A two-helix minibinder against a DUF4188 domain-containing protein

The starting design is a 71-residue minibinder that lays two helices against its target, a DUF4188 domain-containing protein.

Target sequence: MIDPIPRRMTADVDDDFVVFRIGIRLNKLWKVHEWLPVFLAMPRMLRELDADPDSGLLGYRTSFGIRNHTLTQFWRSFEELHAYAHDADREHVPAWERFVQRVSEGGDVGIWHETYRVRAGDHESVYVNMPPFGLGAATGLVPATGARATASERLGRTGDGATADEDGTDA

Starting binder sequence: MTFEELLEMFDDALEELEEIMDYFRERAEENRGGSPEIVRKYAMYIRQLEAMRLKFSFLKSVAEIEKRLNS

Structure prediction before any mutation:
Amino acid sequence: MIDPIPRRMTADVDDDFVVFRIGIRLNKLWKVHEWLPVFLAMPRMLRELDADPDSGLLGYRTSFGIRNHTLTQFWRSFEELHAYAHDADREHVPAWERFVQRVSEGGDVGIWHETYRVRAGDHESVYVNMPPFGLGAATGLVPATGARATASERLGRTGDGATADEDGTDA
Amino acid sequence: MTFEELLEMFDDALEELEEIMDYFRERAEENRGGSPEIVRKYAMYIRQLEAMRLKFSFLKSVAEIEKRLNS
């Protein structure tokens, strides 16, 4: 039971990080035997990564639709994500790519992923009346006020790029 | 695959999901009284897995109804 924060918040992360999004699409909903084991790979992977404090995983978020189901992960670095993915041939790491590949060969389950390297300062986020969420939950939250009030300021503009409305009087 | 085999798959999946949720409940309990941020992290993980459990339970119920209508 996690209550919303009744404020305008933003993620407070100063380092580089990686966003990894992986998902499945249930192209044939009635073929449960083909996609149900793929669903279970997600909680198994989460438990495995949590048991390894040096994995580099900062946090994750699941999103369940009717056909499309997405796992968004925040990683400290691409090298740590890559090391986890390559370790999929070991017994303690689920062979997610191998398993999903076998299930998807018939076209009954769609598979996708996207990887983004994010440089320090090249991100911004806003959460209003949200519980800790996404990047903010993975890296920490602070109020989106003052020097963090606008998207331009949050995107790491520096030097003479400060906004004219630092006291919040401009409508 | 028969309806009985399908229902067994849902039951096995729900059982394993509960075991994984218990893992995180234990992690949260181990951290009680310590860092509230860590306890909140585990609570968030459990909430996300509860959403998956709800989806599996709903789909199992649909399969049970279809089995009874086709018996």
């Amino acid at each position: 039971m996690i209550d919303p924060i009744p404020r305008r918040m933003t993620a407070d992360v100063d380092d580089d990080f990686v966003v990894f999004r992986i998902g499945i699409r249930l192209n044939k909903l009635w073929k449960v035997h083909e996609w149900l084991p793929v669903f279970l790979a997600m909680p198994r992977m989460l438990r495995e990564l949590d048991a390894d404090p040096d994995s580099g995983l900062l946090g994750y978020r699941t999103s369940f639709g009717i056909r499309n189901h997405t796992l968004t992960q925040f990683w400290r670095s691409f090298e740590e994500l890559h090391a986890y993915a390559h370790d999929a041939d070991r017994e303690h790491v689920p062979a997610w790519e191998r398993f999903v590949q076998r299930v998807s060969e018939g076209g009954d389950v769609g598979i996708w992923h996207e990887t983004y390297r994010v440089r320090a300062g090249d991100h911004e986020s806003v959460y209003v009346n949200m519980p800790p969420f996404g990047l903010g939950a993975a890296t920490g939250l602070v109020p989106a006020t003052g020097a963090r009030a606008t998207a331009s300021e949050r995107l790491g503009r520096t030097g003479d790029g400060a906004t004219a409305d630092e006291d919040g009087t401009d409508a | 695959m028969t309806f009985e085999e399908l229902l067994e798959m849902f039951d096995d999946a729900l059982e394993e999901l509960e075991e994984i949720m218990d893992y995180f409940r234990e992690r949260a309990e181990e951290n009680r009284g310590g860092s509230p941020e860590i306890v909140r992290k585990y609570a968030m993980y459990i909430r996300q897995l509860e959403a998956m459990r709800l989806k599996f339970s709903f789909l199992k119920s649909v399969a049970e109804i279809e089995k009874r209508l086709n018996s």

The binder's first helix runs along the target's helical stretch from Val32 to Asp50. Its second helix shares that surface and reaches across to the strand residues Tyr60 to Phe64. Much of the contact is hydrophobic, with polar links to the target's Arg44, Asp50 and Thr62. All structures and outcomes here are computed predictions, untested by experiment.

The first mutant, Gln48→Met with Leu49→Ala, leaves the binder far weaker in prediction. In the starting design, Gln48 hydrogen-bonds to the target's Thr62, and Leu49 rests on the target's Pro43. Methionine cannot replace the amide's bonds, and alanine has much less reach. Either loss could matter, but the mutant has no reliable pose to inspect.

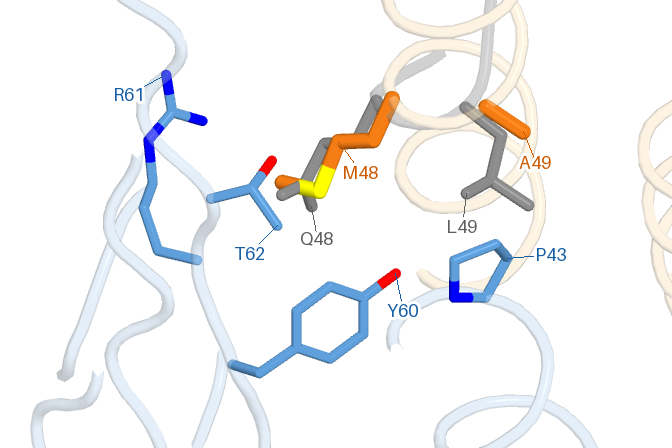
Gln48→Met and Leu49→Ala near the target's Pro43, Tyr60, Arg61 and Thr62, with old side chains gray, new ones orange and target residues blue. The close-ups each come from a single predicted structure, whose polar contacts are dashed; the text goes by what most predictions agree on, which may be fewer bonds.

For Phe24→Tyr, predicted binding is much weaker than that of the working design, and no convincing complex forms. The phenylalanine sits against the target's Leu46 and Asp50. Only a hydroxyl has been added, which suggests that this spot has little room for a polar group at the ring's tip.

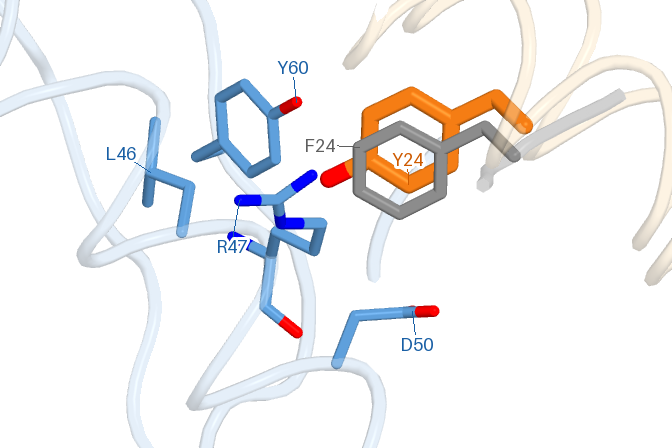
Phe24→Tyr beside the target's Leu46, Arg47, Asp50 and Tyr60.

Predicted affinity after Tyr45→Phe is about unchanged. The ring still meets the target's Tyr60, though it loses the target's Leu46 and a few contacts lapse elsewhere. The hydroxyl seems dispensable here, but removing it gains nothing, so Tyr45 stays.

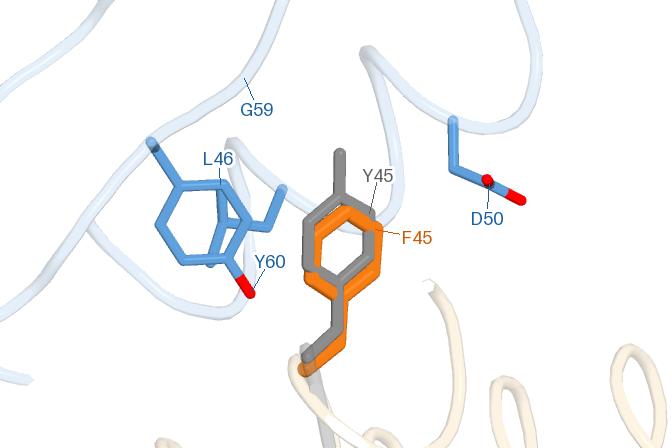
Tyr45→Phe with the target's Leu46, Asp50 and Tyr60.

Glu16→Ala with Leu49→Asp gives a much weaker predicted binder. Alanine cannot keep Glu16's salt bridge to the target's Arg44, while aspartate puts a charge where leucine covers the target's nonpolar Pro43. Both are plausible costs, and the mutant's placement is too uncertain to say more.

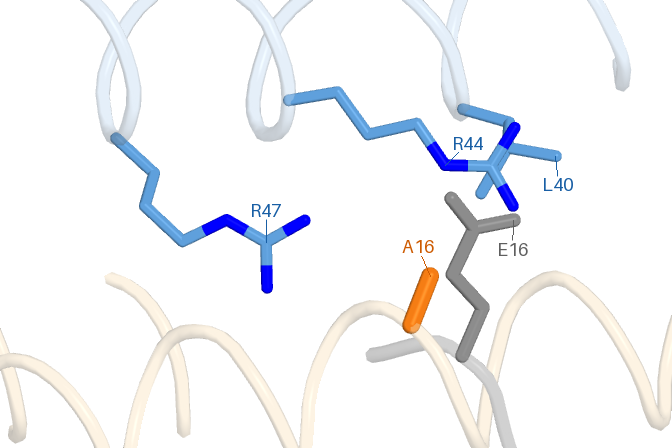
Glu16→Ala near the target's Leu40, Arg44 and Arg47.

The Lys41→Arg and Ala51→Glu mutant has modelled binding on par with the working design. Glu51 trades alanine's contact with the target's Phe64 for a salt bridge to the target's Arg61. Arg41 drops the lysine's bridge to the target's Asp50, which the binder's Arg27 picks up. Gains and losses may cancel, and neither mutation is kept.

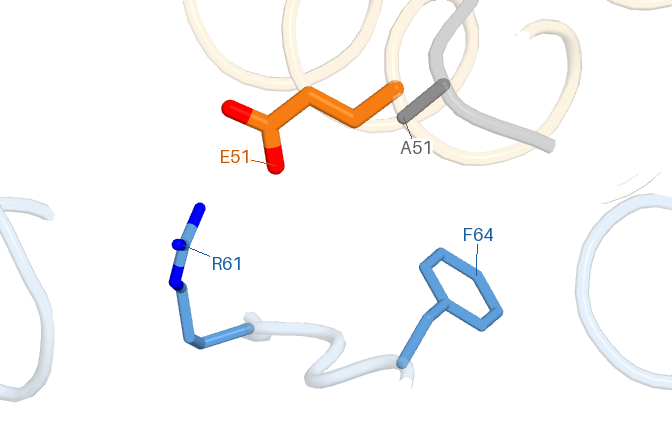
Ala51→Glu with the target's Arg61 and Phe64.

With Leu17→Arg, predicted affinity falls sharply, and the binder finds no dependable pose. Leu17 is another of the side chains covering the target's Pro43. A proline ring offers a guanidinium nothing to pair with, and the target's nearby Arg44 and Arg47 probably make positive charge less welcome still.

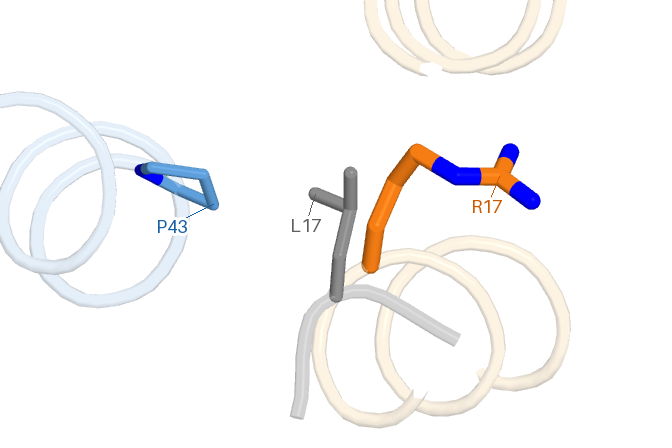
Leu17→Arg beside the target's Pro43.

Ala13→Ile leaves the binder weaker in prediction. Isoleucine touches the same target residues as alanine, Leu36 and Leu40, and the binder even gains contacts elsewhere, so the contacts do not explain the decline. Perhaps alanine already fills the available space. The starting sequence remains the working design.

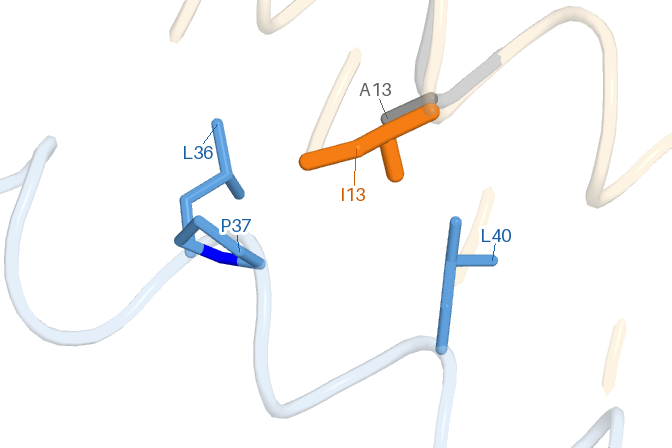
Ala13→Ile against the target's Leu36, Pro37 and Leu40.

For Leu6→Met with Ala51→Glu, binding is predicted to be stronger, and this mutant becomes the working design. Met6 keeps leucine's contact with the target's Val32, which the binder's Met9 now joins while leaving the target's Leu36. Glu51 again pairs with the target's Arg61. Flexible methionine may settle better at this end, but Glu51 has a different companion than last time, so the credit belongs to the pair.

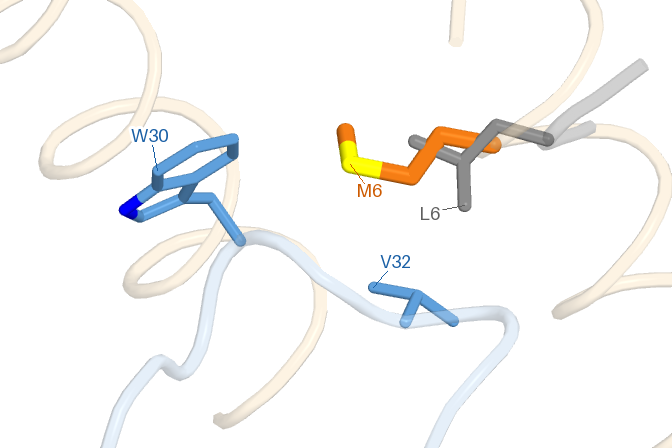
Leu6→Met near the target's Trp30 and Val32.

Predicted affinity decreases when Phe24→Tyr is combined with Glu66→Gln. Phe24 lies against the target's Leu46, Arg47 and Asp50, whereas tyrosine keeps only Asp50, and the binder's Tyr23 and Arg27 lose their polar links to that aspartate. Gln66 gives up the glutamate's contacts with the target's Leu29 and Trp30 and its salt bridge to the target's Arg67. The result fits the earlier trouble with tyrosine, though either mutation could contribute.

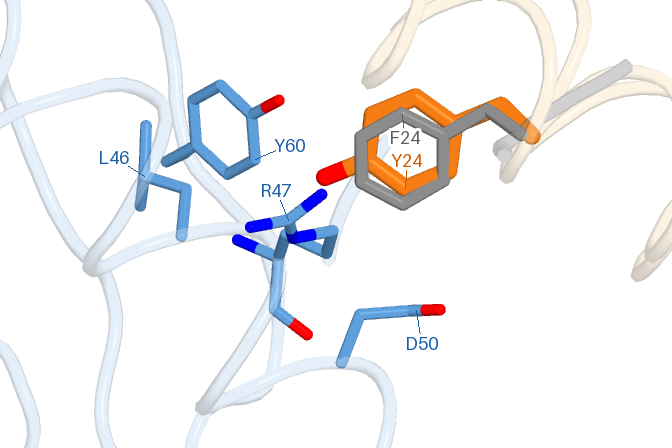
Phe24→Tyr among the target's Leu46, Arg47, Asp50 and Tyr60.

Gln48→Phe makes the binder far weaker by prediction. In the working design, the glutamine hydrogen-bonds to the target's backbone at Tyr60 and Thr62. Phenylalanine finds contacts with the target's Leu46, Thr62 and Phe64 but cannot make those bonds, and the salt bridge from the binder's Glu51 also goes. Hydrophobic bulk is apparently a poor substitute for satisfying a strand's backbone.

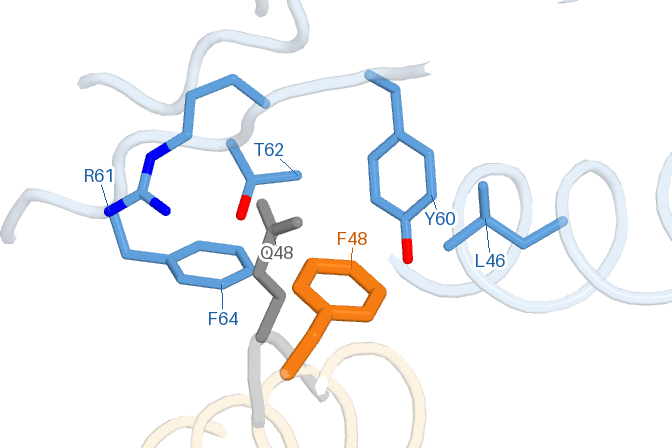
Gln48→Phe with the target's Leu46, Tyr60, Arg61, Thr62 and Phe64.

The Phe24→Glu mutant has much weaker computed binding than the working design and cannot be placed with confidence. It removes the ring from the target's Leu46 and would bring a carboxylate near the target's Asp50. Together with tyrosine, this suggests that the position needs a nonpolar side chain.

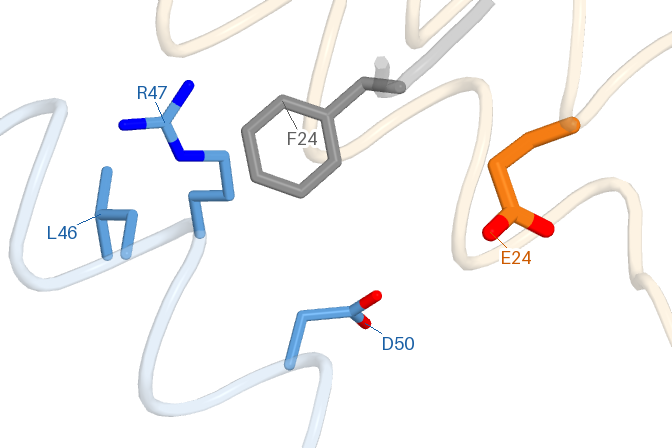
Phe24→Glu, laid onto the earlier design's pose, near the target's Leu46, Arg47 and Asp50.

Following Met44→Asp, predicted affinity increases, and the mutation is carried into the working design. Methionine leans on the target's Ala137, while the shorter aspartate only grazes the target's Tyr60, Pro132 and Ala137. No new bond accounts for the gain. A small polar residue may simply suit this edge better than a long hydrophobic one.

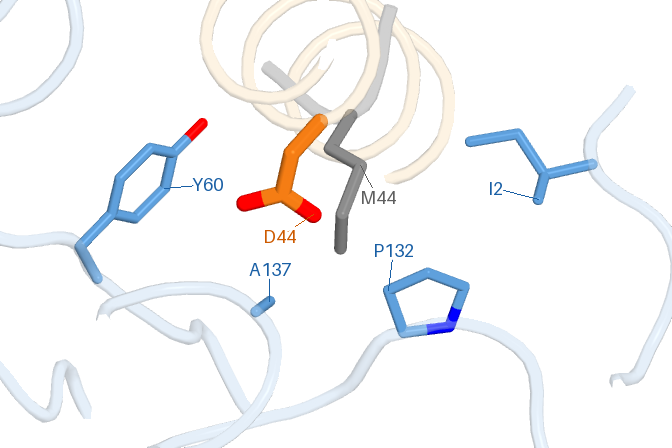
Met44→Asp near the target's Ile2, Tyr60, Pro132 and Ala137.

Ala13→Glu with Glu51→Lys leaves a far weaker predicted binder. Glu13 gains a salt bridge to the target's Arg44, but it brings bulk and charge against the target's Leu36 and Leu40. Lys51 replaces the bridge to the target's Arg61 with two positive charges side by side. Crowding, repulsion or both probably outweigh the new bridge.

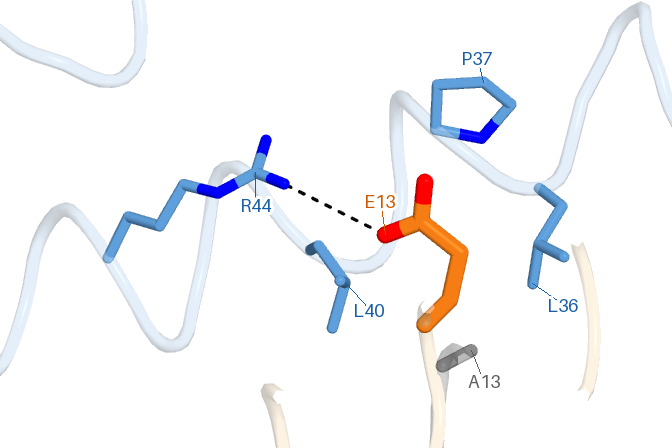
Ala13→Glu with the target's Leu36, Pro37, Leu40 and Arg44.

For Glu37→Phe with Lys55→Trp, modelled binding is stronger, and both mutations enter the working design. Lys55 touches the target's Phe64 and hydrogen-bonds to the backbone of the target's Gly65. Tryptophan forgoes that bond and spreads its ring over the target's Phe64, Gly65 and His69. Binder position 37 has no lasting target contact before or after, so Trp55 is the likelier contributor, though it is not tested alone.

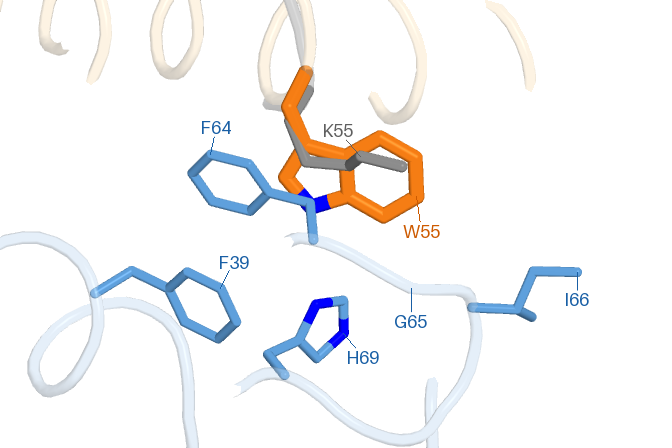
Lys55→Trp among the target's Phe39, Phe64, Gly65, Ile66 and His69.

Predicted affinity drops steeply with Ile20→Phe. The ring meets the same target residues as isoleucine, Pro43, Arg44 and Arg47, but the neighbours shift. The binder's Leu17 comes off Pro43, its Tyr23 stops packing against the target's Asp50, and its Asp44 takes over from Glu51 in pairing with the target's Arg61. The larger side chain may be wedging the helix out of place.

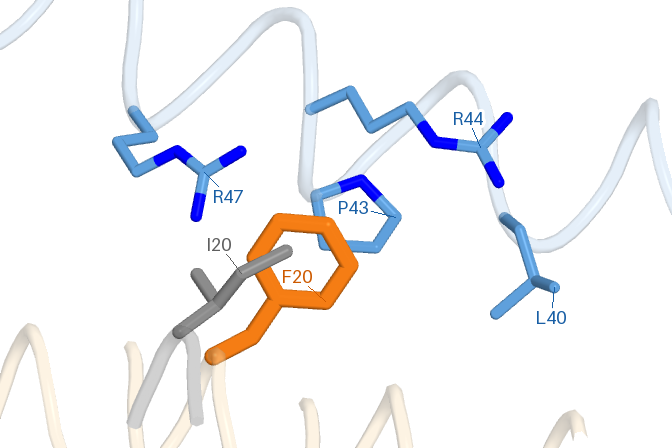
Ile20→Phe against the target's Leu40, Pro43, Arg44 and Arg47.

Leu49→Lys with Glu50→Phe produces a much weaker binder in prediction. Lysine still reaches the target's Pro43 and adds a hydrogen bond to the target's Tyr60, but the binder's Tyr45 loses the target's Leu46. Binder position 50 holds no persistent contact in either form. Charge in a hydrophobic patch is the likely cost, although every change to Leu49 comes with a second mutation.

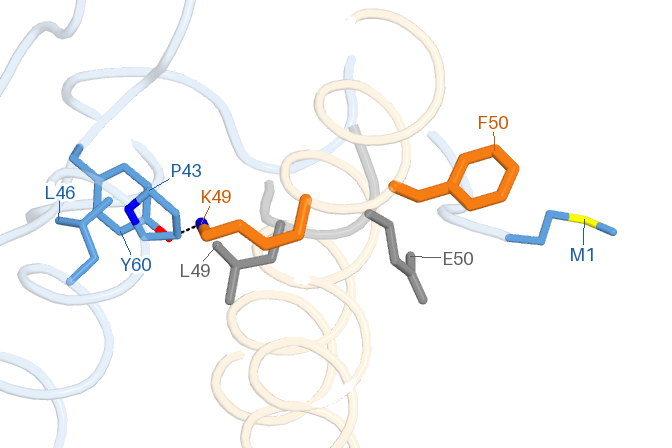
Leu49→Lys and Glu50→Phe near the target's Met1, Pro43, Leu46 and Tyr60.

The best design overall carries Leu6→Met, Glu37→Phe, Met44→Asp, Ala51→Glu and Lys55→Trp. It is predicted to bind far better than the starting design, with a confidently modelled interface.

Final binder sequence: MTFEEMLEMFDDALEELEEIMDYFRERAEENRGGSPFIVRKYADYIRQLEEMRLWFSFLKSVAEIEKRLNS

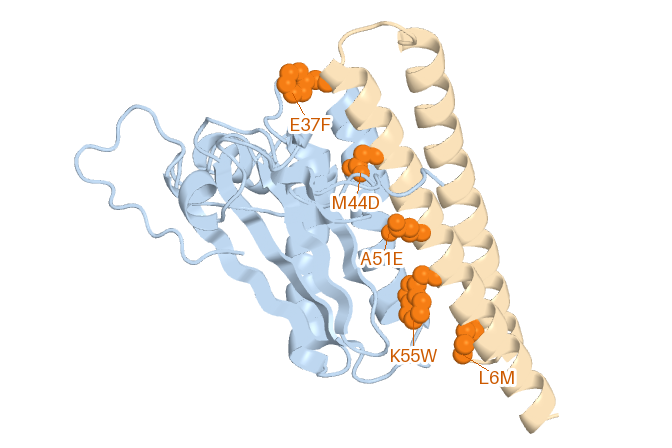
The whole final complex, with the target pale blue, the binder pale orange and the side chains that differ from the start shown as orange spheres.

For this target, the predictions favor a closely fitted hydrophobic centre. The binder's Leu17, Ile20, Leu49 and Met52 cover the target's Pro43, Phe24 lies on the target's Leu46, and a small Ala13 faces the target's Leu36 and Leu40. Binder position 45 accepts either tyrosine or phenylalanine. Gln48 supplies an amide for the backbone of the target's strand.

Around that centre, the favored design sets Glu16 and Glu51 opposite the target's Arg44 and Arg61, and Tyr23, Lys41 and Tyr42 around the target's Asp50. It also has a short aspartate at binder position 44 and, each gained as part of a pair, Met6 by the target's Val32 and Trp55 over the target's Phe64 and His69.

The predictions argue against extra bulk at binder positions 13 and 20, charge at 17, a hydroxyl or carboxylate at 24, and a hydrophobic replacement for Gln48. With less certainty, since they appear only in double mutants, they also disfavor a short or charged residue at binder position 49 and a positive charge facing the target's Arg61.